How does a binder grip a surface where acidic side chains, which favor water, lie among hydrophobic ones, which favor burial? A helix and neighboring loop of a DUF2507 domain-containing protein from Bacillales pose this problem to a nanobody. All structures and binding outcomes here are computed predictions, with nothing measured experimentally.

Target: MELKPEHAETDNGKPTEFGYALFRDHILPSVLGRHEEEILYWAGKELASEFPLFDMDEAPGFFLEAGWGSLSRESPGKREIIYVLEPDPEQVRKGRRCFSVEAGFLAGQYQKIHNRISECRPELDRKQGVVKLTLAWE

Starting nanobody: ELQLVESGGGLVQAGGSLTVSCAASGFTIGDLVTGWSRQAPGKERELVAYIRESGSTNYEDTVKGRFTISRDNAKNTLYLQMNSLKPEDTAMYYCARRNFSSGGSFYWGQGTQVTVSG

The predicted pose of the binder on its target:
Amino acid sequence: MELKPEHAETDNGKPTEFGYALFRDHILPSVLGRHEEEILYWAGKELASEFPLFDMDEAPGFFLEAGWGSLSRESPGKREIIYVLEPDPEQVRKGRRCFSVEAGFLAGQYQKIHNRISECRPELDRKQGVVKLTLAWE
Amino acid sequence: ELQLVESGGGLVQAGGSLTVSCAASGFTIGDLVTGWSRQAPGKERELVAYIRESGSTNYEDTVKGRFTISRDNAKNTLYLQMNSLKPEDTAMYYCARRNFSSGGSFYWGQGTQVTVSG
Repeated sequence: MELKPEHAETDNGKPTEFGYALFRDHILPSVLGRHEEEILYWAGKELASEFPLFDMDEAPGFFLEAGWGSLSRESPGKREIIYVLEPDPEQVRKGRRCFSVEAGFLAGQYQKIHNRISECRPELDRKQGVVKLTLAWE
Repeated sequence: ELQLVESGGGLVQAGGSLTVSCAASGFTIGDLVTGWSRQAPGKERELVAYIRESGSTNYEDTVKGRFTISRDNAKNTLYLQMNSLKPEDTAMYYCARRNFSSGGSFYWGQGTQVTVSG
């Protein structure tokens, strides 16, 4: 199968950072209200089903392509994996953005890849401008 | 623009060696899974080797120990060193990049033909 010619729309056809932030930080919180965290977590799990990864090592590449930021992985424990997400530091410093989509995506991928129920909790480190994503299972 | 341009294919005797290469543009090869697939006449395309962002590699069982995937991030180029070639390795070889946005498949180039006489 040959490459498709979608590359013709490189710069002019792409959404802006402002446009993305408008959806993530303004429209979604406004629509979802107090349910934002739980609904976005569920949505992240649905994305994992729709965009399955071969293994968890693909998660950093997916995060970059999705515009979610740079994802790195600390050494895994026996019942958890700790990821560090470096998104746009302004998004973390503001404390506005809900990272439950990213968390749900990781939990959903782990469950599908390893056939083990897991959960992922995001925690903002506003001083360092990073998000700690703790993926854990029983 | 995204491009994957394979080169280095050719005719080689069984037991011989050949290296194919892939010049990538429009993305940085170290940022996503990249790899090599092949398609023999009358068969479906199969992924034979890939290299992760971390540098970790994976190989299909029938090529393990004989093929080596590598990359040169400075040249944005992917390589497949093929040793101990067999007639069964005869195929069109495609450089591949993970494609998350079109259903979890791969982008690939036009391919380079490797023919193993034996």

Numbering is sequential along each chain, not by an antibody scheme. Each step swaps binder residues in the current lead, the best design so far, and is judged against it.

## Step 1: N99L

Problem: Asn99 in CDR3 has no steady target contact. Predicted gain, loss or no change from N99L?

Solution: Loss. The variant cannot be placed confidently on the target, so contacts offer no explanation. Asn99 stays.

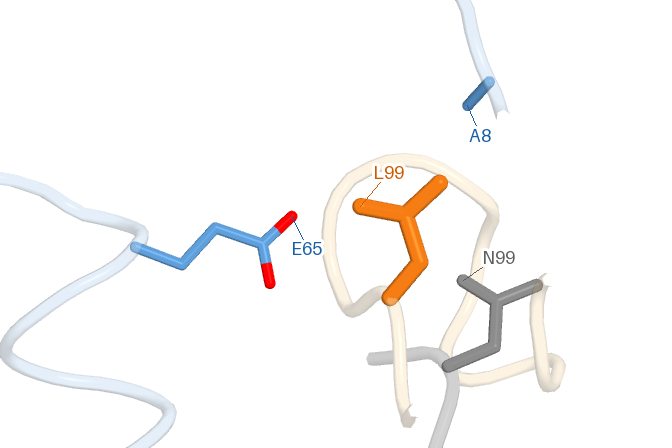
N99L with target Ala8 and Glu65, showing the old side chain in gray, the new in orange and target residues in blue. Dashes in these pictures mark polar contacts in a single prediction; the text counts only contacts that most of the models share.

## Step 2: R97Y/R98Y/F100L

Problem: In CDR3, Arg97 forms a salt bridge with target Glu65. Arg98 pairs with target Glu58, rests against it and Phe54, and hydrogen-bonds to the Pro52 backbone. Phe100 covers target Leu53, Glu58, Gly61, Phe62 and Glu65. If you tried R97Y/R98Y/F100L, what would you anticipate?

Solution: A large predicted decline, so the current lead stands. No reliable pose emerges. Losing charge pairing and aromatic packing could both hurt, but the swaps cannot be separated here.

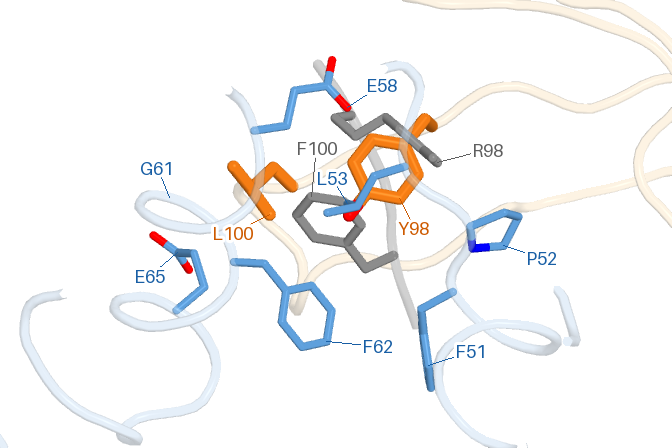
R98Y/F100L with target Phe51, Pro52, Leu53, Glu58, Gly61, Phe62 and Glu65.

## Step 3: R98V

Problem: Binder Arg98 reaches target Pro52, Phe54 and Glu58. How would R98V alone change engagement?

Solution: It greatly weakens predicted engagement and is dropped. The pose is uncertain, but valine presumably lacks the reach, charge and hydrogen-bond donors this position needs.

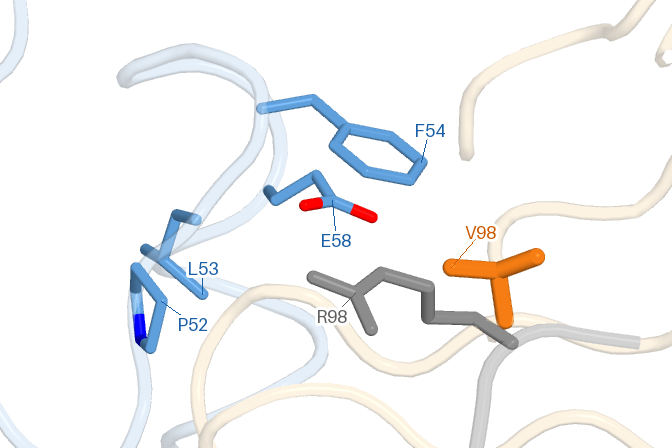
R98V, overlaid on the earlier pose, with target Pro52, Leu53, Phe54 and Glu58.

## Step 4: E53S

Problem: Glu53 in CDR2 grazes target Asp57, Glu58 and Gly61. Gain, loss or no change from E53S?

Solution: A predicted loss, so Glu53 stays. No dependable pose shows why, but simply removing an acid near other acids is apparently insufficient.

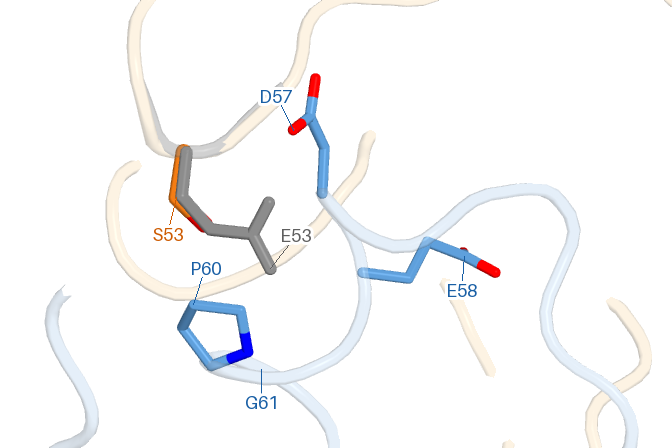
E53S, overlaid on the earlier pose, with target Asp57, Glu58, Pro60 and Gly61.

## Step 5: R52L

Problem: Arg52 in CDR2 forms salt bridges with target Asp55 and Asp57. What would you anticipate from R52L?

Solution: A predicted improvement, and R52L enters the current lead. The pose shifts, with Leu52 against target Asp55. Binder Val33 now meets target Phe54, binder Glu53 meets target Glu58, and binder Ser54 hydrogen-bonds to target Asp57, while binder Asp31 leaves target Leu64. The new fit probably outweighs the salt bridges.

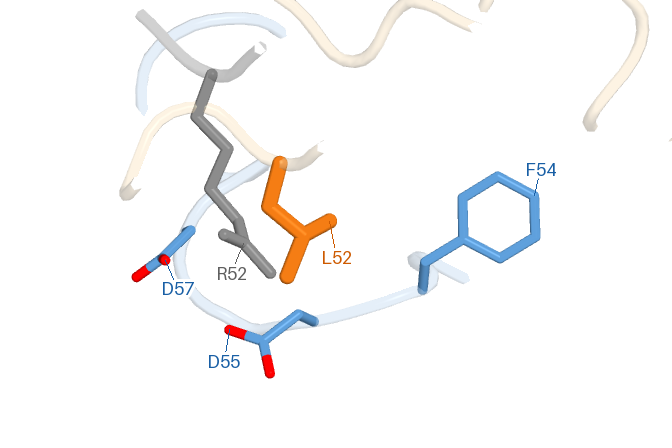
R52L with target Phe54, Asp55 and Asp57.

## Step 6: F106M

Problem: Phe106 in CDR3 lies against target Phe54. How would F106M change engagement?

Solution: It weakens modelled engagement and is dropped. Met106 still reaches target Phe54, but binder Phe100 loses target Gly61. The rigid ring may support CDR3 better than a flexible chain.

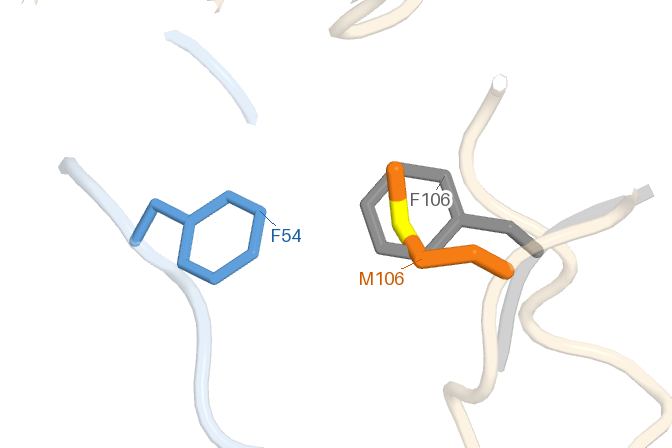
F106M with target Phe54.

## Step 7: D31L

Problem: Asp31 in CDR1 now lacks a consistent target partner. Gain, loss or no change from D31L?

Solution: Essentially no predicted change, so Asp31 stays. Leu31 only brushes target Gly61 and Leu64, probably burying too little surface to matter.

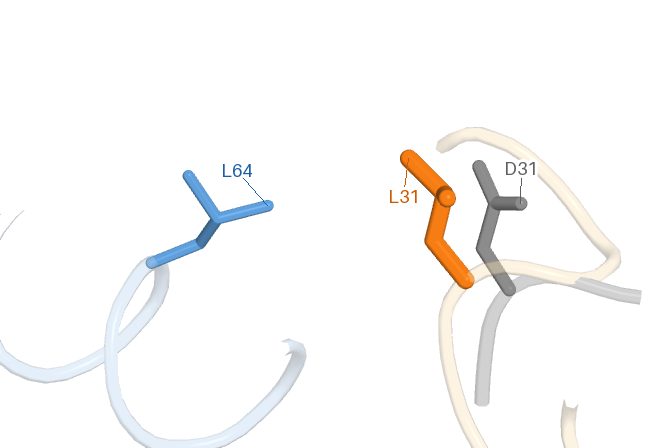
D31L with target Leu64.

## Step 8: L32M

Problem: Leu32 in CDR1 sits against target Gly61. If you tried L32M, what would you expect?

Solution: About the same predicted binding, so Leu32 stays. Met32 adds contact with target Glu65, and the shifted pose separates binder Glu53 from target Glu58, removing both packing and repulsion. These effects may cancel.

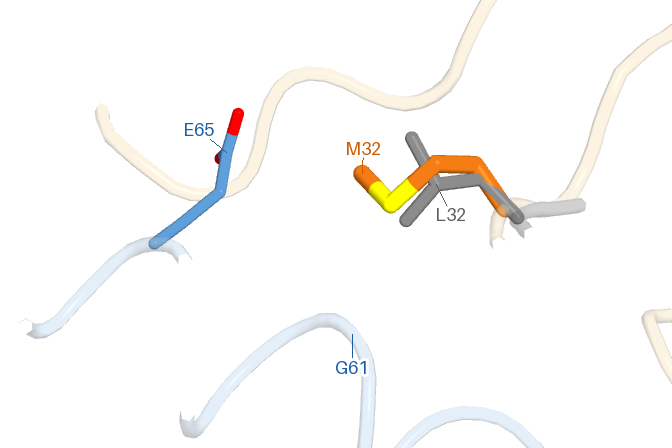
L32M with target Gly61 and Glu65.

## Step 9: V33Y

Problem: Val33 in CDR1 contacts target Phe54 and Glu58. How would V33Y change engagement?

Solution: It weakens predicted engagement and is dropped. Tyr33 keeps the same partners, so contacts do not explain the loss; its bulk may fit less comfortably.

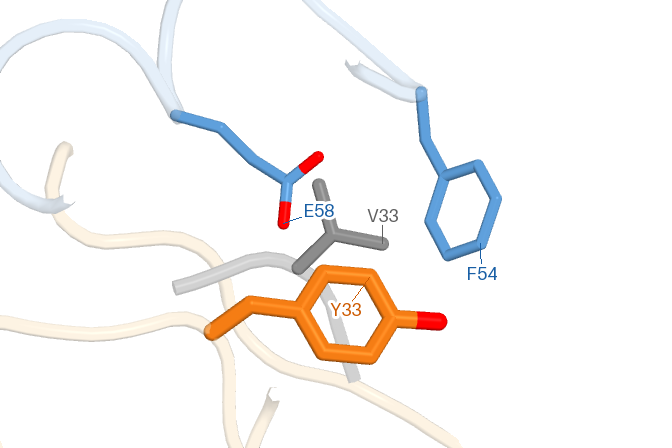
V33Y with target Phe54 and Glu58.

## Step 10: R97L/R98K/G103A

Problem: In CDR3, Arg97 pairs with target Glu65, Arg98 holds target Pro52, Phe54 and Glu58, and Gly103 skims target Glu50 and Phe51. Gain, loss or no change from R97L/R98K/G103A?

Solution: A large predicted loss, and the current lead stands. No trustworthy pose results. Lysine keeps the charge without arginine's flat hydrogen-bonding group, and leucine cannot form a salt bridge, but any of these swaps could contribute.

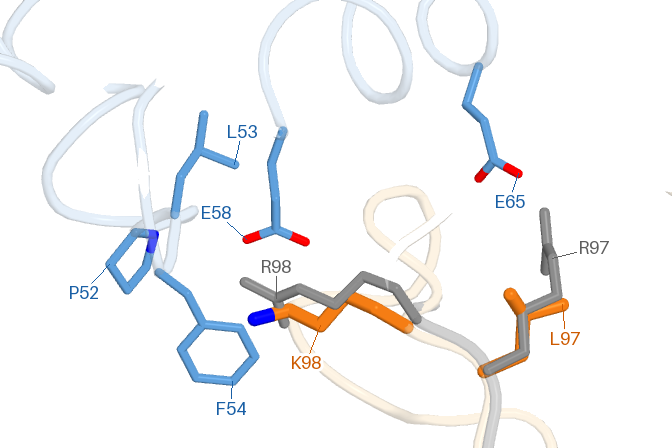
R97L/R98K, overlaid on the earlier pose, with target Pro52, Leu53, Phe54, Glu58 and Glu65.

## Step 11: D31L/L32F/E53P

Problem: Binder Asp31 has no steady partner, Leu32 touches target Gly61, and binder Glu53 presses against the like-charged target Glu58. What would you anticipate from D31L/L32F/E53P?

Solution: A predicted improvement, and all three join the current lead. Leu31 grazes the target helix, Phe32 spans target Gly61 and Glu65, and Pro53 nestles against target Asp57 and Glu58. Binder Leu52 gains target Phe54, while binder Ser54 loses its hydrogen bond. Better packing with less repulsion is plausible, though this step isolates no swap.

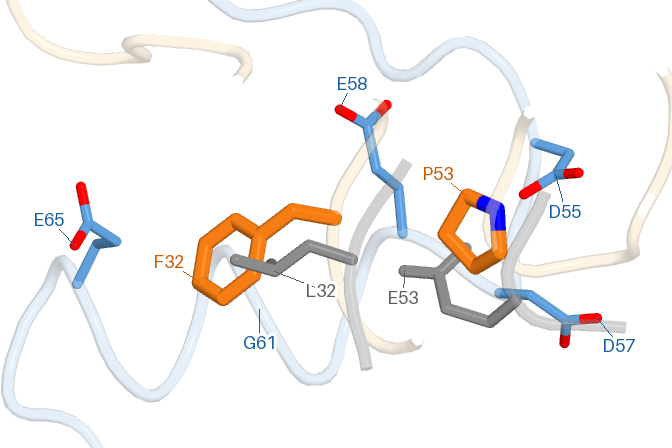
L32F/E53P with target Asp55, Asp57, Glu58, Gly61 and Glu65.

## Step 12: S102L

Problem: Ser102 in CDR3 makes no lasting target contact. How would S102L change engagement?

Solution: It leaves predicted engagement about unchanged, so Ser102 stays. Leu102 finds no partner either, which probably explains the indifference.

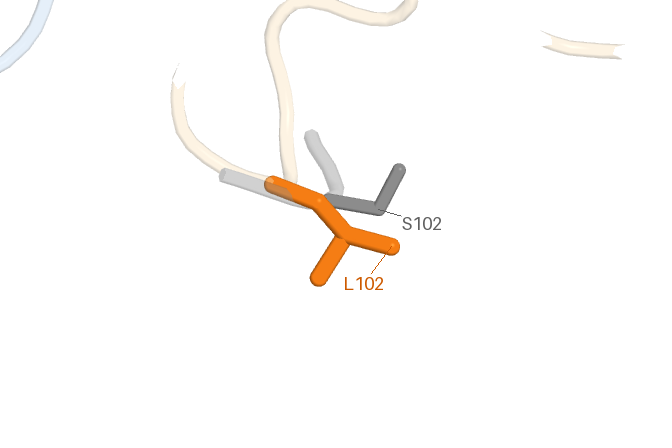
S102L, with no target residue close enough to draw.

## Step 13: P53E

Problem: Binder Pro53 rests on target Asp57 and Glu58. Gain, loss or no change from the reversal P53E?

Solution: A large predicted loss, so Pro53 stays. The pose shifts and Glu53 keeps only target Asp57. Binder Ser54 regains its hydrogen bond, but binder Leu52 loses target Phe54. Proline thus matters in this background, perhaps by shaping CDR2 for close packing.

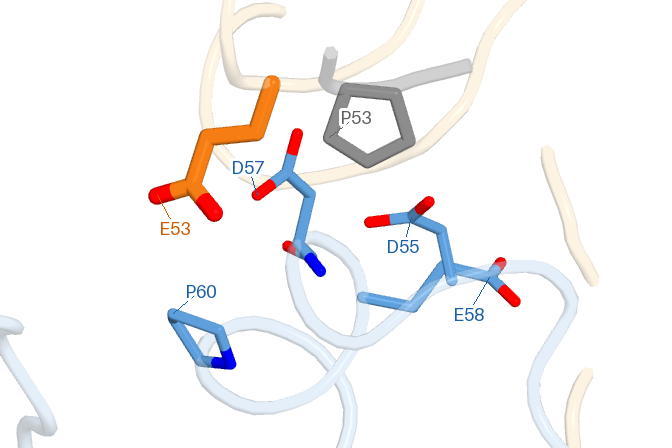
P53E with target Asp55, Asp57, Glu58 and Pro60.

## Step 14: N99L

Problem: Binder Asn99 still has no steady target partner. If you tried N99L on the current lead, what would you anticipate?

Solution: A predicted improvement, and it is kept. Leu99 only brushes target Glu65, but the backbones of binder Phe100 and Ser101 now hydrogen-bond to that glutamate as binder Phe32 leaves it. Binder Ser54 settles against target Asp57. Since this swap loses in step 1, leucine may favor a CDR3 shape useful only after the intervening changes.

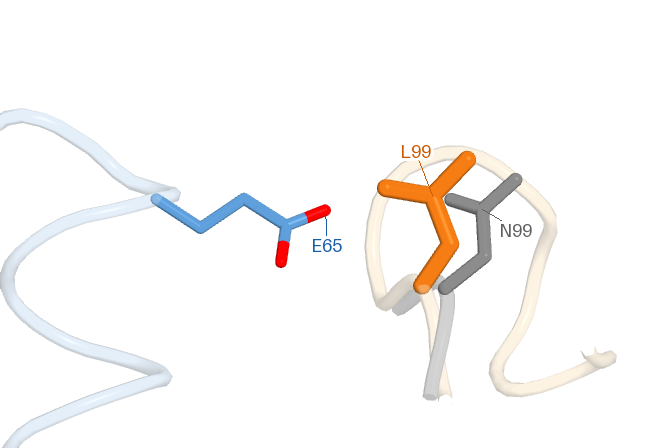
N99L with target Glu65.

## Step 15: P53K

Problem: Binder Pro53 contacts the target's acidic Asp57 and Glu58. How would P53K change engagement?

Solution: It greatly weakens predicted engagement and is dropped. Lys53 scarcely reaches target Asp57, and binder Phe32, Leu52 and Ser54 lose their packing against target Gly61, Phe54 and Asp57 respectively, although binder Phe106 gains target Phe54. With either charge faring poorly against proline, shape probably matters more here.

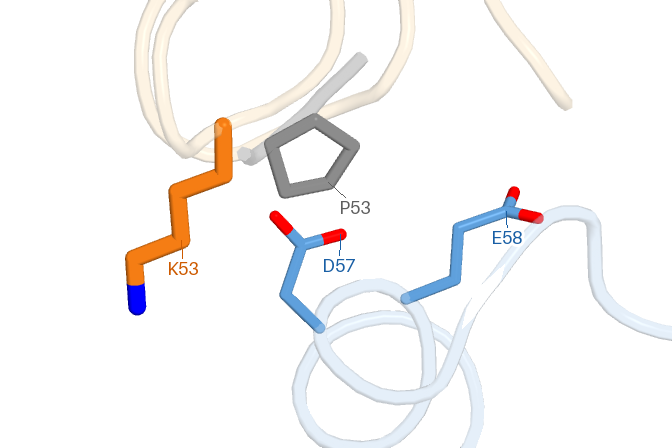
P53K with target Asp57 and Glu58.

## What this target wants

The best design carries D31L/L32F/R52L/E53P/N99L and is predicted to bind far better than the start, with a confidently modelled interface.

Final nanobody: ELQLVESGGGLVQAGGSLTVSCAASGFTIGLFVTGWSRQAPGKERELVAYILPSGSTNYEDTVKGRFTISRDNAKNTLYLQMNSLKPEDTAMYYCARRLFSSGGSFYWGQGTQVTVSG

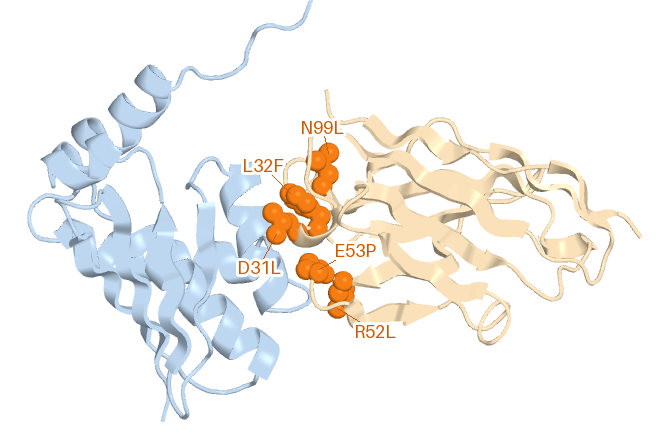
The final complex, with the target pale blue, the binder pale orange and side chains that differ from the start as orange spheres.

The predictions favor charge pairing in CDR3. Binder Arg98 has the clearest support, engaging target Glu58, Phe54 and the Pro52 backbone. Binder Arg97 pairs with target Glu65, and binder Phe100 covers target Leu53, Glu58, Phe62 and Glu65, though neither is tested alone. Leucine at binder position 99 helps in the later background, where the adjacent backbone hydrogen-bonds to target Glu65.

Elsewhere, they favor nonpolar fit: binder Val33, Tyr50 and Leu52 around target Phe54, binder Phe32 over target Gly61, and the binder's rigid Pro53 against target Asp57 and Glu58. In the binder, they argue against shortening Arg98 to valine, placing tyrosine at 33 or methionine at 106, and choosing positive charge at 52 or 53 merely because target acids lie nearby.